Minibinder designs against a WbuC family cupin fold metalloprotein

The target is a WbuC family cupin fold metalloprotein from Prevotella denticola.

Target sequence: MNPCQSLLNVLESGTIVPIHRHTHTAETYILLRGKFRMFFYNDNKDIAEEEVLDVNEGNYGTHIPIGVWHSMEVRGTLLFSK

Starting binder sequence: DELQEVLQRIFDEAESSDSRTIKKSSNSKLTRLIKKLYRFLAPEIEEAGDDPVLVQIRPAGSEEEEALGKATGKIRQIRLTQ

Predicted starting complex, target first:
């Protein structure tokens, strides 16, 4: 049995992870603190779904299947100051 | 090894779920595993202050997570498993 690989990530407010996909693996993301936005895209890279992860609301995470386009941003992402 | 087992069980349970979203109200087994994960990582979570803490879990031998390296903002990563 091969053990899984896991990373703990601490993300500053305003962090954006650009659109990407993983062609060989699925991934599970678990939010342990804070709030986090996930965006899932169709094959034309239009947003197909938005998911807000929020520990205080009981939304603890997401599982991303192989080949699914997604991006991520931290709650408190730049509010246009204008 | 206990942390590794919890991480693996979370991945397996999430992958077998019919729902992409991991919610407190929809999967009590996964919720218990996530609470256990929180206890293992409490020191790291406390050191994160108010920043979101996100754990990513993927199968062993998975490709590297290049997209997190392209994020706009600061991400601090701690490897939890070999």

Every structure and change in binding described here is a prediction, not a measurement.

The first design, Ile10Gln + Gln82His, is predicted to come out behind the starting binder, which remains the parent sequence. Ile10, in the binder's first helix, packs against target Ile30, whereas glutamine only grazes it. Position 82 has no steady contact either way, so the likelier cause is a polar amide replacing a hydrophobic partner for Ile30.

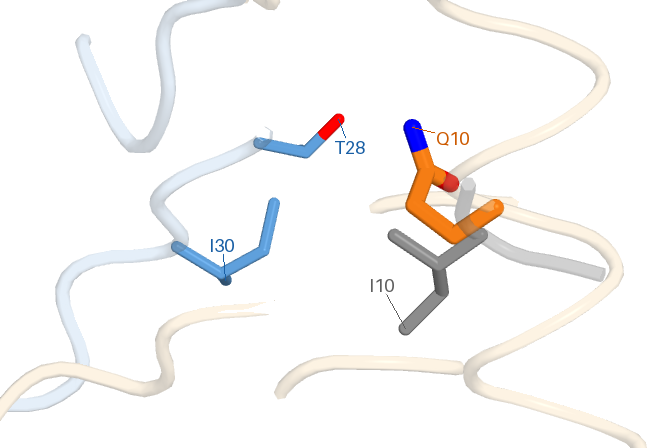
Ile10Gln beside target Thr28 and Ile30, with the old side chain in gray, the new one in orange and target residues in blue. These views use one predicted model apiece and draw its polar contacts as dashes; the description keeps to bonds found in a majority of the models.

For Glu46Lys + Pro52Leu, we'd expect binding on par with the parent sequence's. Binder position 46 hardly reaches target Arg33 with either charge. In the loop before the second strand, Leu52 keeps proline's backbone hydrogen bond to target Leu11 and its contact with Val74, and adds packing on Leu11, Leu31, Lys35 and Phe36. The extra contact brings no net gain, and neither swap is kept.

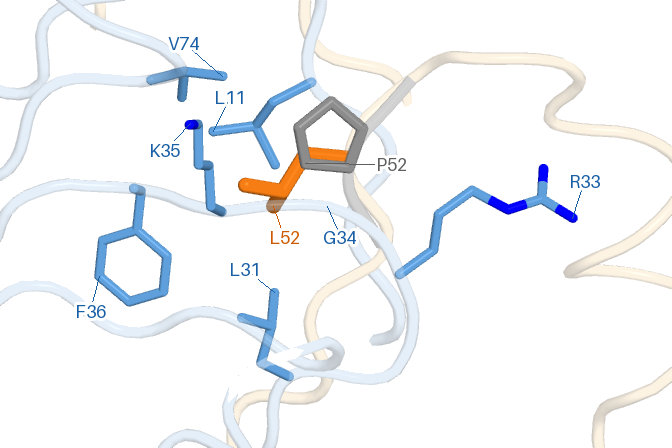
Pro52Leu with target Leu11, Leu31, Lys35, Phe36 and Val74.

Ala14Thr + Ala48Ile + Leu54Tyr is predicted to bind about as tightly as the parent sequence, which stays. Thr14 adds a hydrogen bond to target Thr28, and Ile48 rests on target Val10 as alanine does. On the binder's second strand, Tyr54 retains leucine's packing on target Tyr29, Leu31 and Phe36 and extends to Asn9, Leu11 and Met72. This hydrophobic patch seems to have room for a ring.

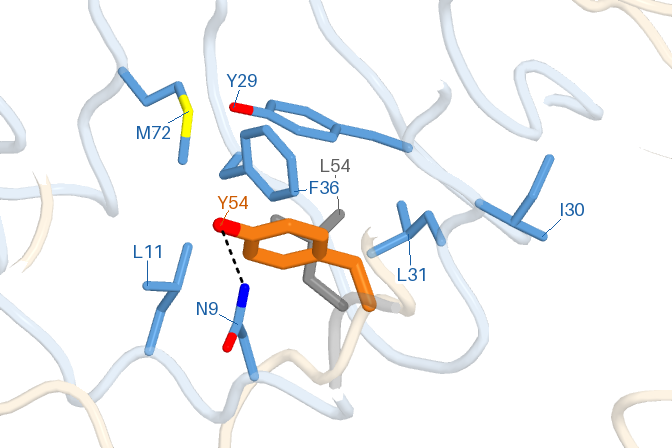
Leu54Tyr with target Asn9, Leu11, Tyr29, Leu31, Phe36 and Met72.

Ala14Arg + Leu54Pro + Ala60Ser is expected to make the binder far inferior to the parent sequence. Proline has no backbone NH, and position 54 loses its pairing with target Asn9, bonding to Leu11 instead. Loop residue 60 moves from target Asn2 and Pro3 to Gln5 and Leu7, while Arg14 loses alanine's packing on target Thr28 and scarcely meets His63. The shifts suggest that proline puts the strand out of register, though the other swaps may contribute.

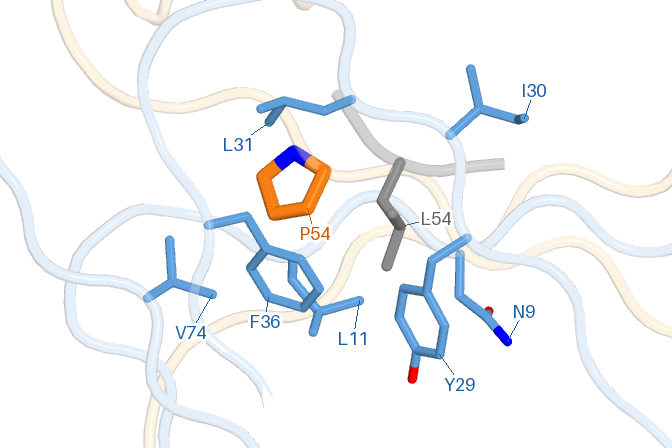
Leu54Pro with target Asn9, Leu11, Tyr29, Leu31, Phe36 and Val74.

Following Gln4Phe + Ala67Leu, the modelled complex is about as stable as before, and the parent sequence is unchanged. Near the binder's N terminus, Phe4 gives up glutamine's packing on target Pro3 and its hydrogen bond to the Cys4 backbone. Leu67, in the long loop after the second strand, touches target His20 just as alanine does. The Gln4 contacts appear dispensable here.

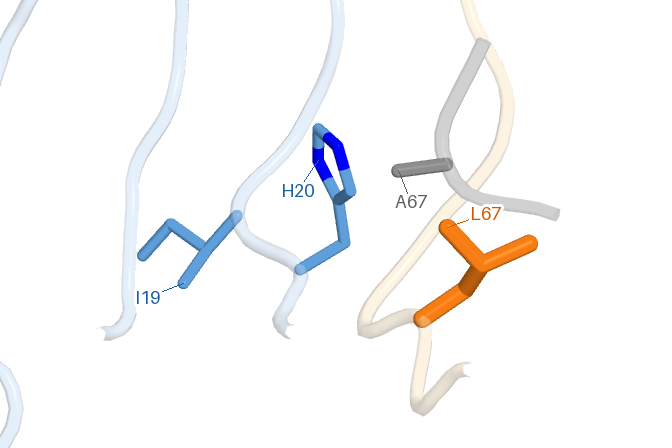
Ala67Leu near target Ile19 and His20, with the old binder laid onto the new pose.

If Thr21Ser + Ala67Ile + Gly69Phe is tested, it should come out ahead, and it becomes the parent sequence. Ser21, on the binder's first strand, keeps threonine's hydrogen bond to target Glu51 but loses the packing. Ile67 only brushes target His20 and His22, and position 69 still has no steady partner. These contacts do not explain the gain, and no swap can be credited alone.

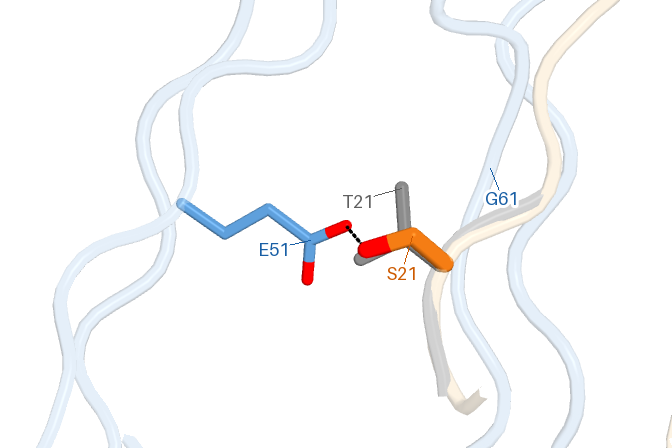
Thr21Ser with target Glu51 and Gly61.

For Ile22Asn + Arg79His + Leu80Ser, we'd expect much weaker binding than the parent sequence's. Binder Ile22 pairs with the backbone of target Tyr60 and Gly61 and packs on Gly61 and Thr62; asparagine keeps only the Gly61 pairing. Ser80 loses leucine's backbone bond to target Ser6 and its packing along Ser6 to Leu8, and residue 79 slips from target Leu7 to Leu8. Removing hydrophobic side chains probably loosens both stretches of strand pairing.

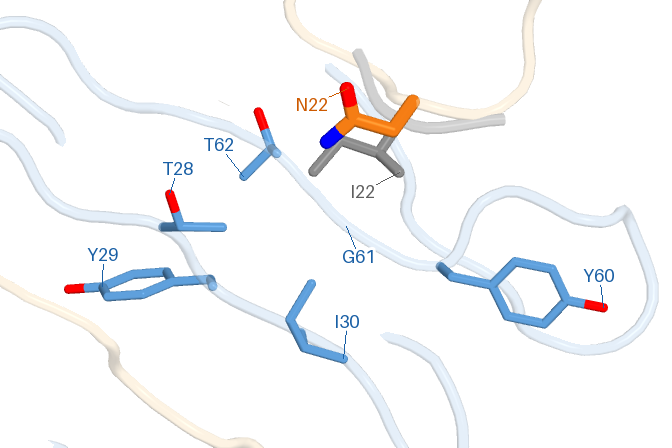
Ile22Asn with target Ile30, Tyr60, Gly61 and Thr62.

Lys23Arg + Ile34Asp + Ile75Leu is predicted to bind more loosely than the parent sequence. Arg23 gains packing on target Asn59, but Asp34, in the second helix, loses target Ile30 while retaining Tyr60. Leu75, on the third strand, keeps target Leu11 and lets go of Thr15. Placing a carboxylate beside a hydrophobic surface is a plausible cost.

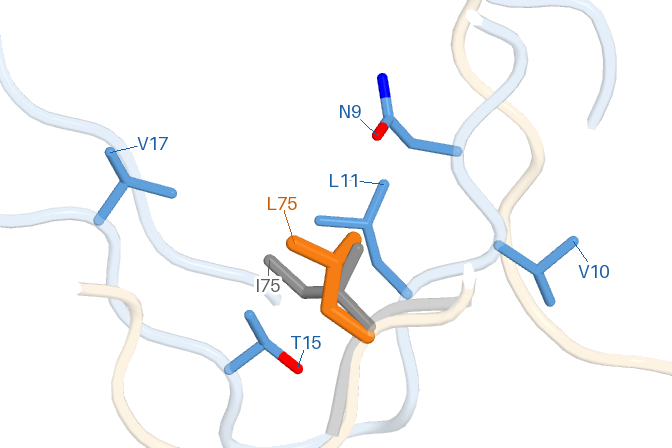
Ile75Leu with target Asn9, Val10, Leu11, Thr15 and Val17.

Leu54Met + Leu68Phe is expected to leave the binder on par with the parent sequence, and neither swap is adopted. Met54 preserves the backbone bonds to target Asn9 and the packing on Tyr29, Leu31 and Phe36, trading Leu11 for Met72. Loop residue 68, without a steady contact as leucine, reaches target Val17 and Met72 as phenylalanine. A flexible hydrophobic side chain seems an adequate substitute at 54.

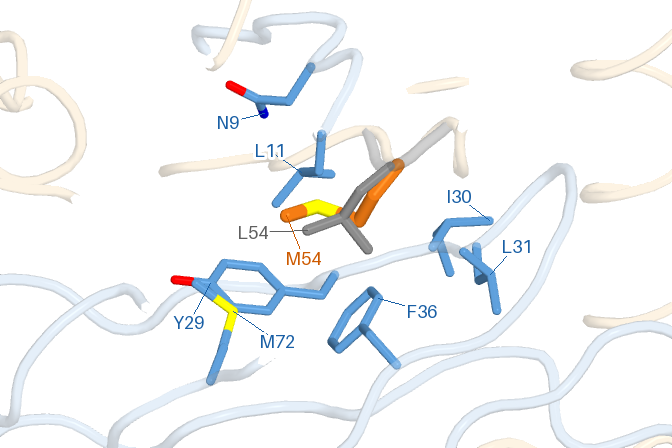
Leu54Met with target Asn9, Leu11, Tyr29, Leu31, Phe36 and Met72.

Following Arg20Ile + Gly49Pro, the complex is predicted to be less stable than with the parent sequence. In the loop before the first strand, Ile20 still packs on target Phe40 and pairs with the His63 backbone, but cannot form arginine's salt bridge to target Glu49. Binder Pro49 keeps glycine's backbone bond to target Arg33. The missing charge pair is the clearest suspect, although proline may also strain its loop.

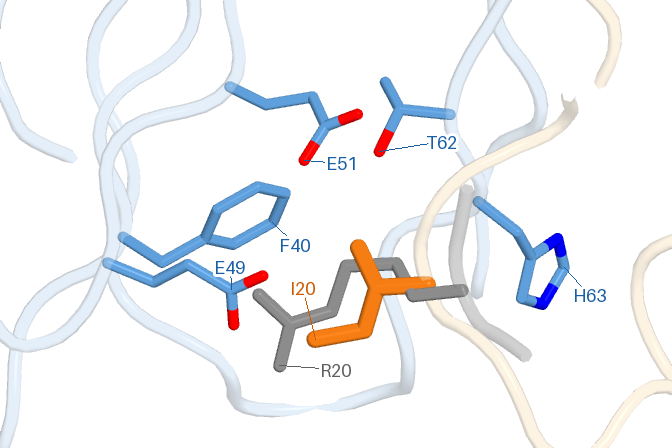
Arg20Ile with target Phe40, Glu49, Glu51, Thr62 and His63.

If Gln8Asn + Thr72Gln is tested, it should come out level with the parent sequence, which is retained. The shorter amide at binder position 8 still hydrogen-bonds to the backbone of target Cys4, with its packing moving from Cys4 to Pro3. Gln72 loses threonine's side-chain bond to target Ile16 but keeps the backbone pairing, which may be what matters in this loop.

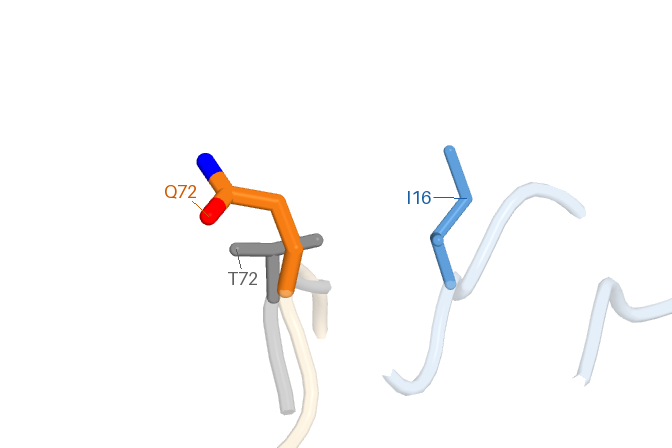
Thr72Gln beside target Ile16.

For Ile57Tyr + Ile67Thr + Gln77Phe, we'd expect weaker binding than the parent sequence's. Tyr57, on the second strand, keeps its contacts with target Cys4 and Thr28 and adds Ser6, while Thr67 remains marginal. Phe77, on the third strand, packs on target Leu7 and Asn9 but cannot make glutamine's hydrogen bond to Asn9. Losing that bond may matter, as may crowding, since binder Gln4 and Leu7 lose target contacts.

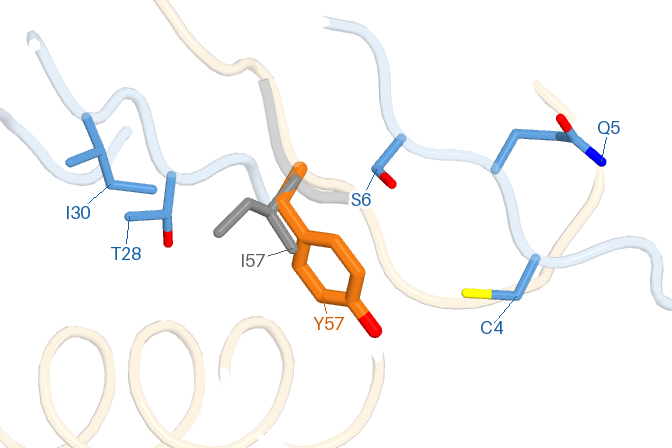
Ile57Tyr with target Cys4, Gln5, Ser6, Thr28 and Ile30.

Ile22Phe + Ile67Ala is predicted to be a looser binder than the parent sequence. Phe22 keeps isoleucine's backbone pairing and spreads its packing to target Ile30, Tyr60 and His63, while binder Thr31 loses Tyr60. Ala67 makes only glancing contact, much like isoleucine. The ring may fit less well than a β-branched side chain, or the loop may need Ile67; the contacts do not settle which.

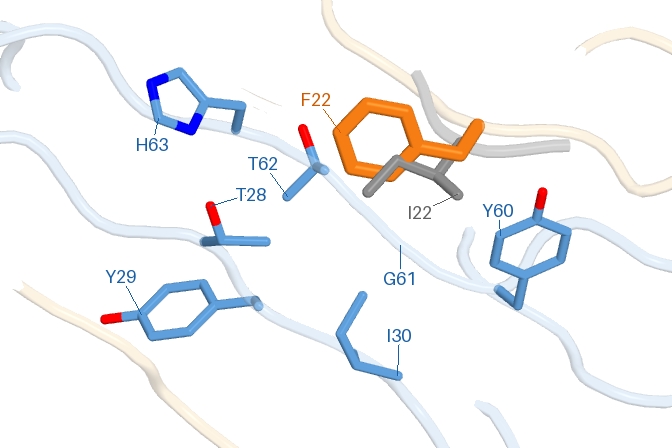
Ile22Phe with target Ile30, Tyr60, Gly61, Thr62 and His63.

Glu44Met + Ile45Val is expected to bind the target as well as the parent sequence does, and is not carried forward. Both swaps lie in the binder's second helix. Met44 packs on target Leu8, which glutamate hardly reaches, and Val45 preserves isoleucine's contacts with target Leu32 and Arg33. This face appears to tolerate modest changes in hydrophobic bulk.

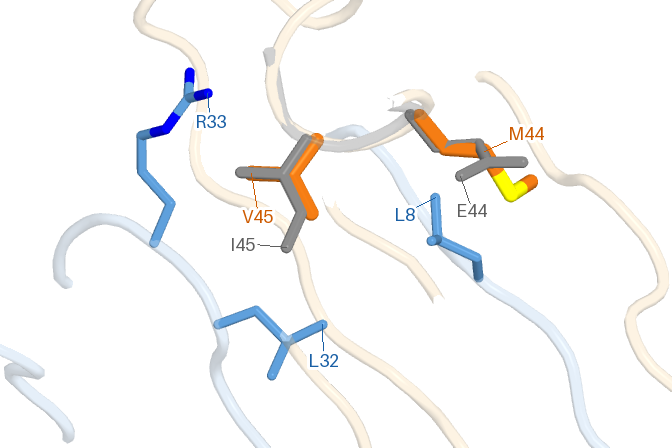
Ile45Val and Glu44Met with target Leu8, Leu32 and Arg33.

Following Gln4Met + Arg20Tyr + Leu80Ile, the modelled complex is less stable than with the parent sequence. Met4 loses the hydrogen bond to target Cys4, and Ile80 reproduces leucine's contacts. Tyr20 packs on target Pro65 and gives up both Phe40 and the Glu49 salt bridge. Together with the Ile20 design, this suggests that the positive charge is useful.

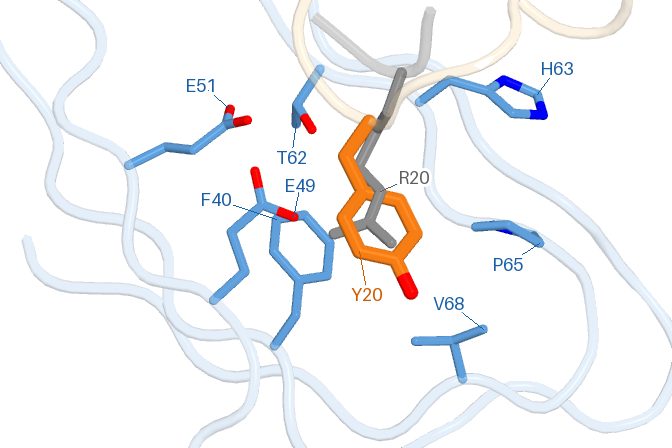
Arg20Tyr with target Phe40, Glu49, Thr62, His63 and Pro65.

If Ala14His + Gln82Leu is tested, it should come out behind the parent sequence. His14 keeps alanine's packing and adds target Thr62 and a hydrogen bond to Thr28, but binder Phe11, one helical turn away, loses target Ala26, Glu27 and His63. Position 82 makes little contact either way. With threonine tolerated and arginine present in a much poorer design, space at 14 seems limited.

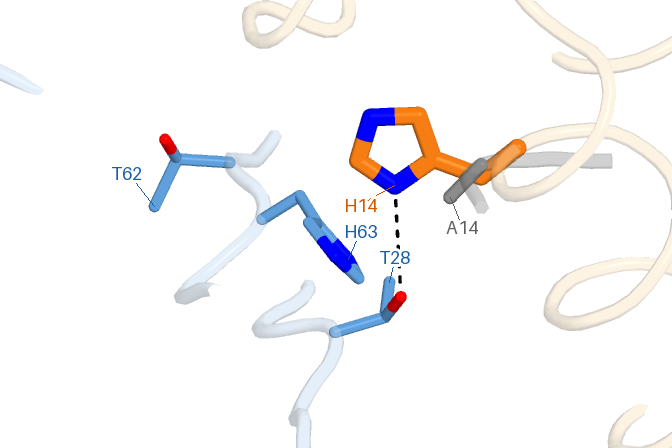
Ala14His with target Thr28, Thr62 and His63.

For Gln4Met + Lys24Met, we'd expect binding to be weaker than the parent sequence's. Met4 loses target Pro3 and the bond to Cys4. Just after the first strand, Met24 keeps lysine's backbone bond to target Gly58 and its packing on Tyr60, but no longer packs on Gly58. Phe4 gives up the same contacts without a net penalty, which points tentatively to position 24, though both Met4 designs fall behind.

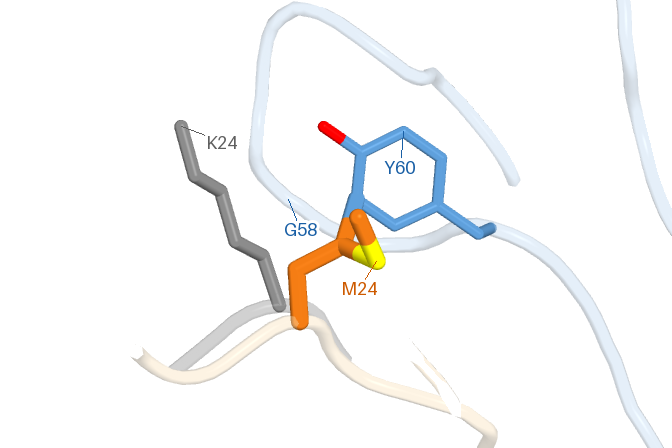
Lys24Met with target Gly58 and Tyr60.

Phe11Tyr + Arg58Ala is predicted to bind more tightly, and it becomes the parent sequence. Tyr11 stays on target Glu27 and His63 but leaves Ala26. At the end of the second strand, Ala58 keeps the backbone bond to target Gln5 while giving up arginine's packing and salt bridge with Glu27. The following loop gains contacts, with binder Ser62, Glu64 and Glu66 meeting target Thr25, Leu7 and His22 respectively. Removing arginine may give that loop room to settle, but neither swap is tried alone.

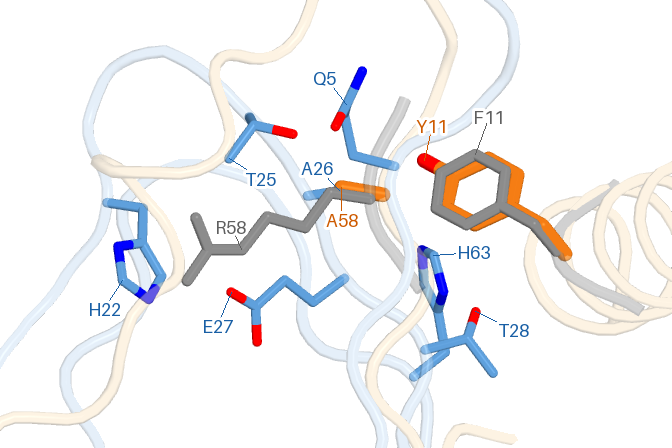
Arg58Ala and Phe11Tyr with target Gln5, His22, Thr25, Ala26, Glu27 and His63.

Leu54Phe + Gln77Leu is expected to make the binder inferior to the parent sequence. Phe54 packs more widely than leucine, adding target Asn9, Leu11 and Met72, but loses a hydrogen bond to Asn9. Leu77 still touches Asn9 and likewise loses its hydrogen bond. Since tyrosine is tolerated at 54 and both nonpolar swaps at 77 occur in poorer designs, leaving Asn9 short of polar partners is a reasonable explanation.

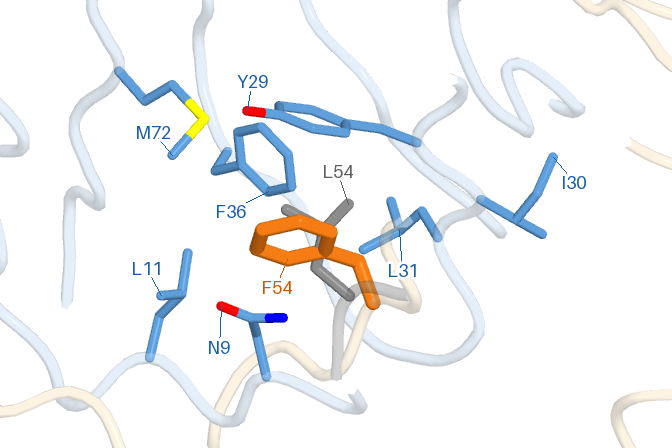
Leu54Phe with target Asn9, Leu11, Tyr29, Leu31, Phe36 and Met72.

The best design overall carries Phe11Tyr + Thr21Ser + Arg58Ala + Ala67Ile + Gly69Phe. It is predicted to bind better than the starting binder, with a confidently modelled interface.

Final binder sequence: DELQEVLQRIYDEAESSDSRSIKKSSNSKLTRLIKKLYRFLAPEIEEAGDDPVLVQIAPAGSEEEEILFKATGKIRQIRLTQ

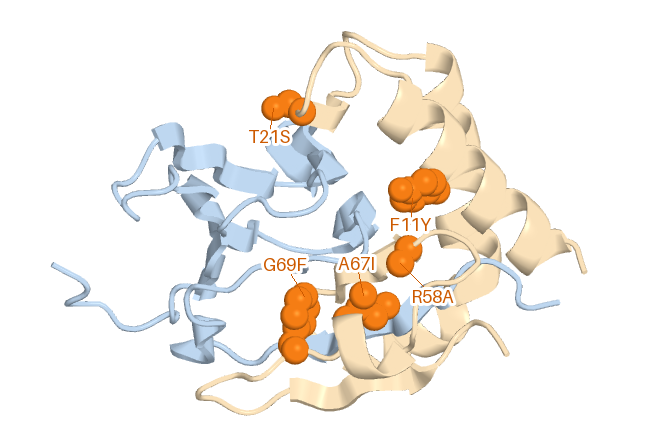
The final complex, with the target in pale blue, the binder in pale orange and side chains that differ from the start as orange spheres.

The predictions favor a binder that pairs backbone to backbone with this target's strands. Binder residues 52 to 58 run between target stretches 5 to 11 and 28 to 33, residues 74 to 80 pair with target 6 to 12, and residues 20 to 24 pair with target 58 to 63. Hydrophobic side chains support these pairings, notably Ile22, leucine or methionine at 54, and Leu80, while binder Ile10 and Ile34 cover target Ile30. In the final model, binder Ile67 lies against target Gln5, Leu7 and Glu27, and Phe69 against Asn9, Val17, Tyr29 and Met72.

The favored polar contacts are binder Arg20 with target Glu49, Gln77 with target Asn9, and a small hydroxyl side chain at 21 with target Glu51. Position 14 is best kept small, Lys24 is worth retaining, and Tyr11 with Ala58 is preferred as a pair. Because the swaps come in groups, each assignment is an inference. On that basis, the predictions argue against proline in the central strand, polar replacements at the hydrophobic positions, nonpolar replacements at 20 or 77, and bulk added simply to touch more of the target.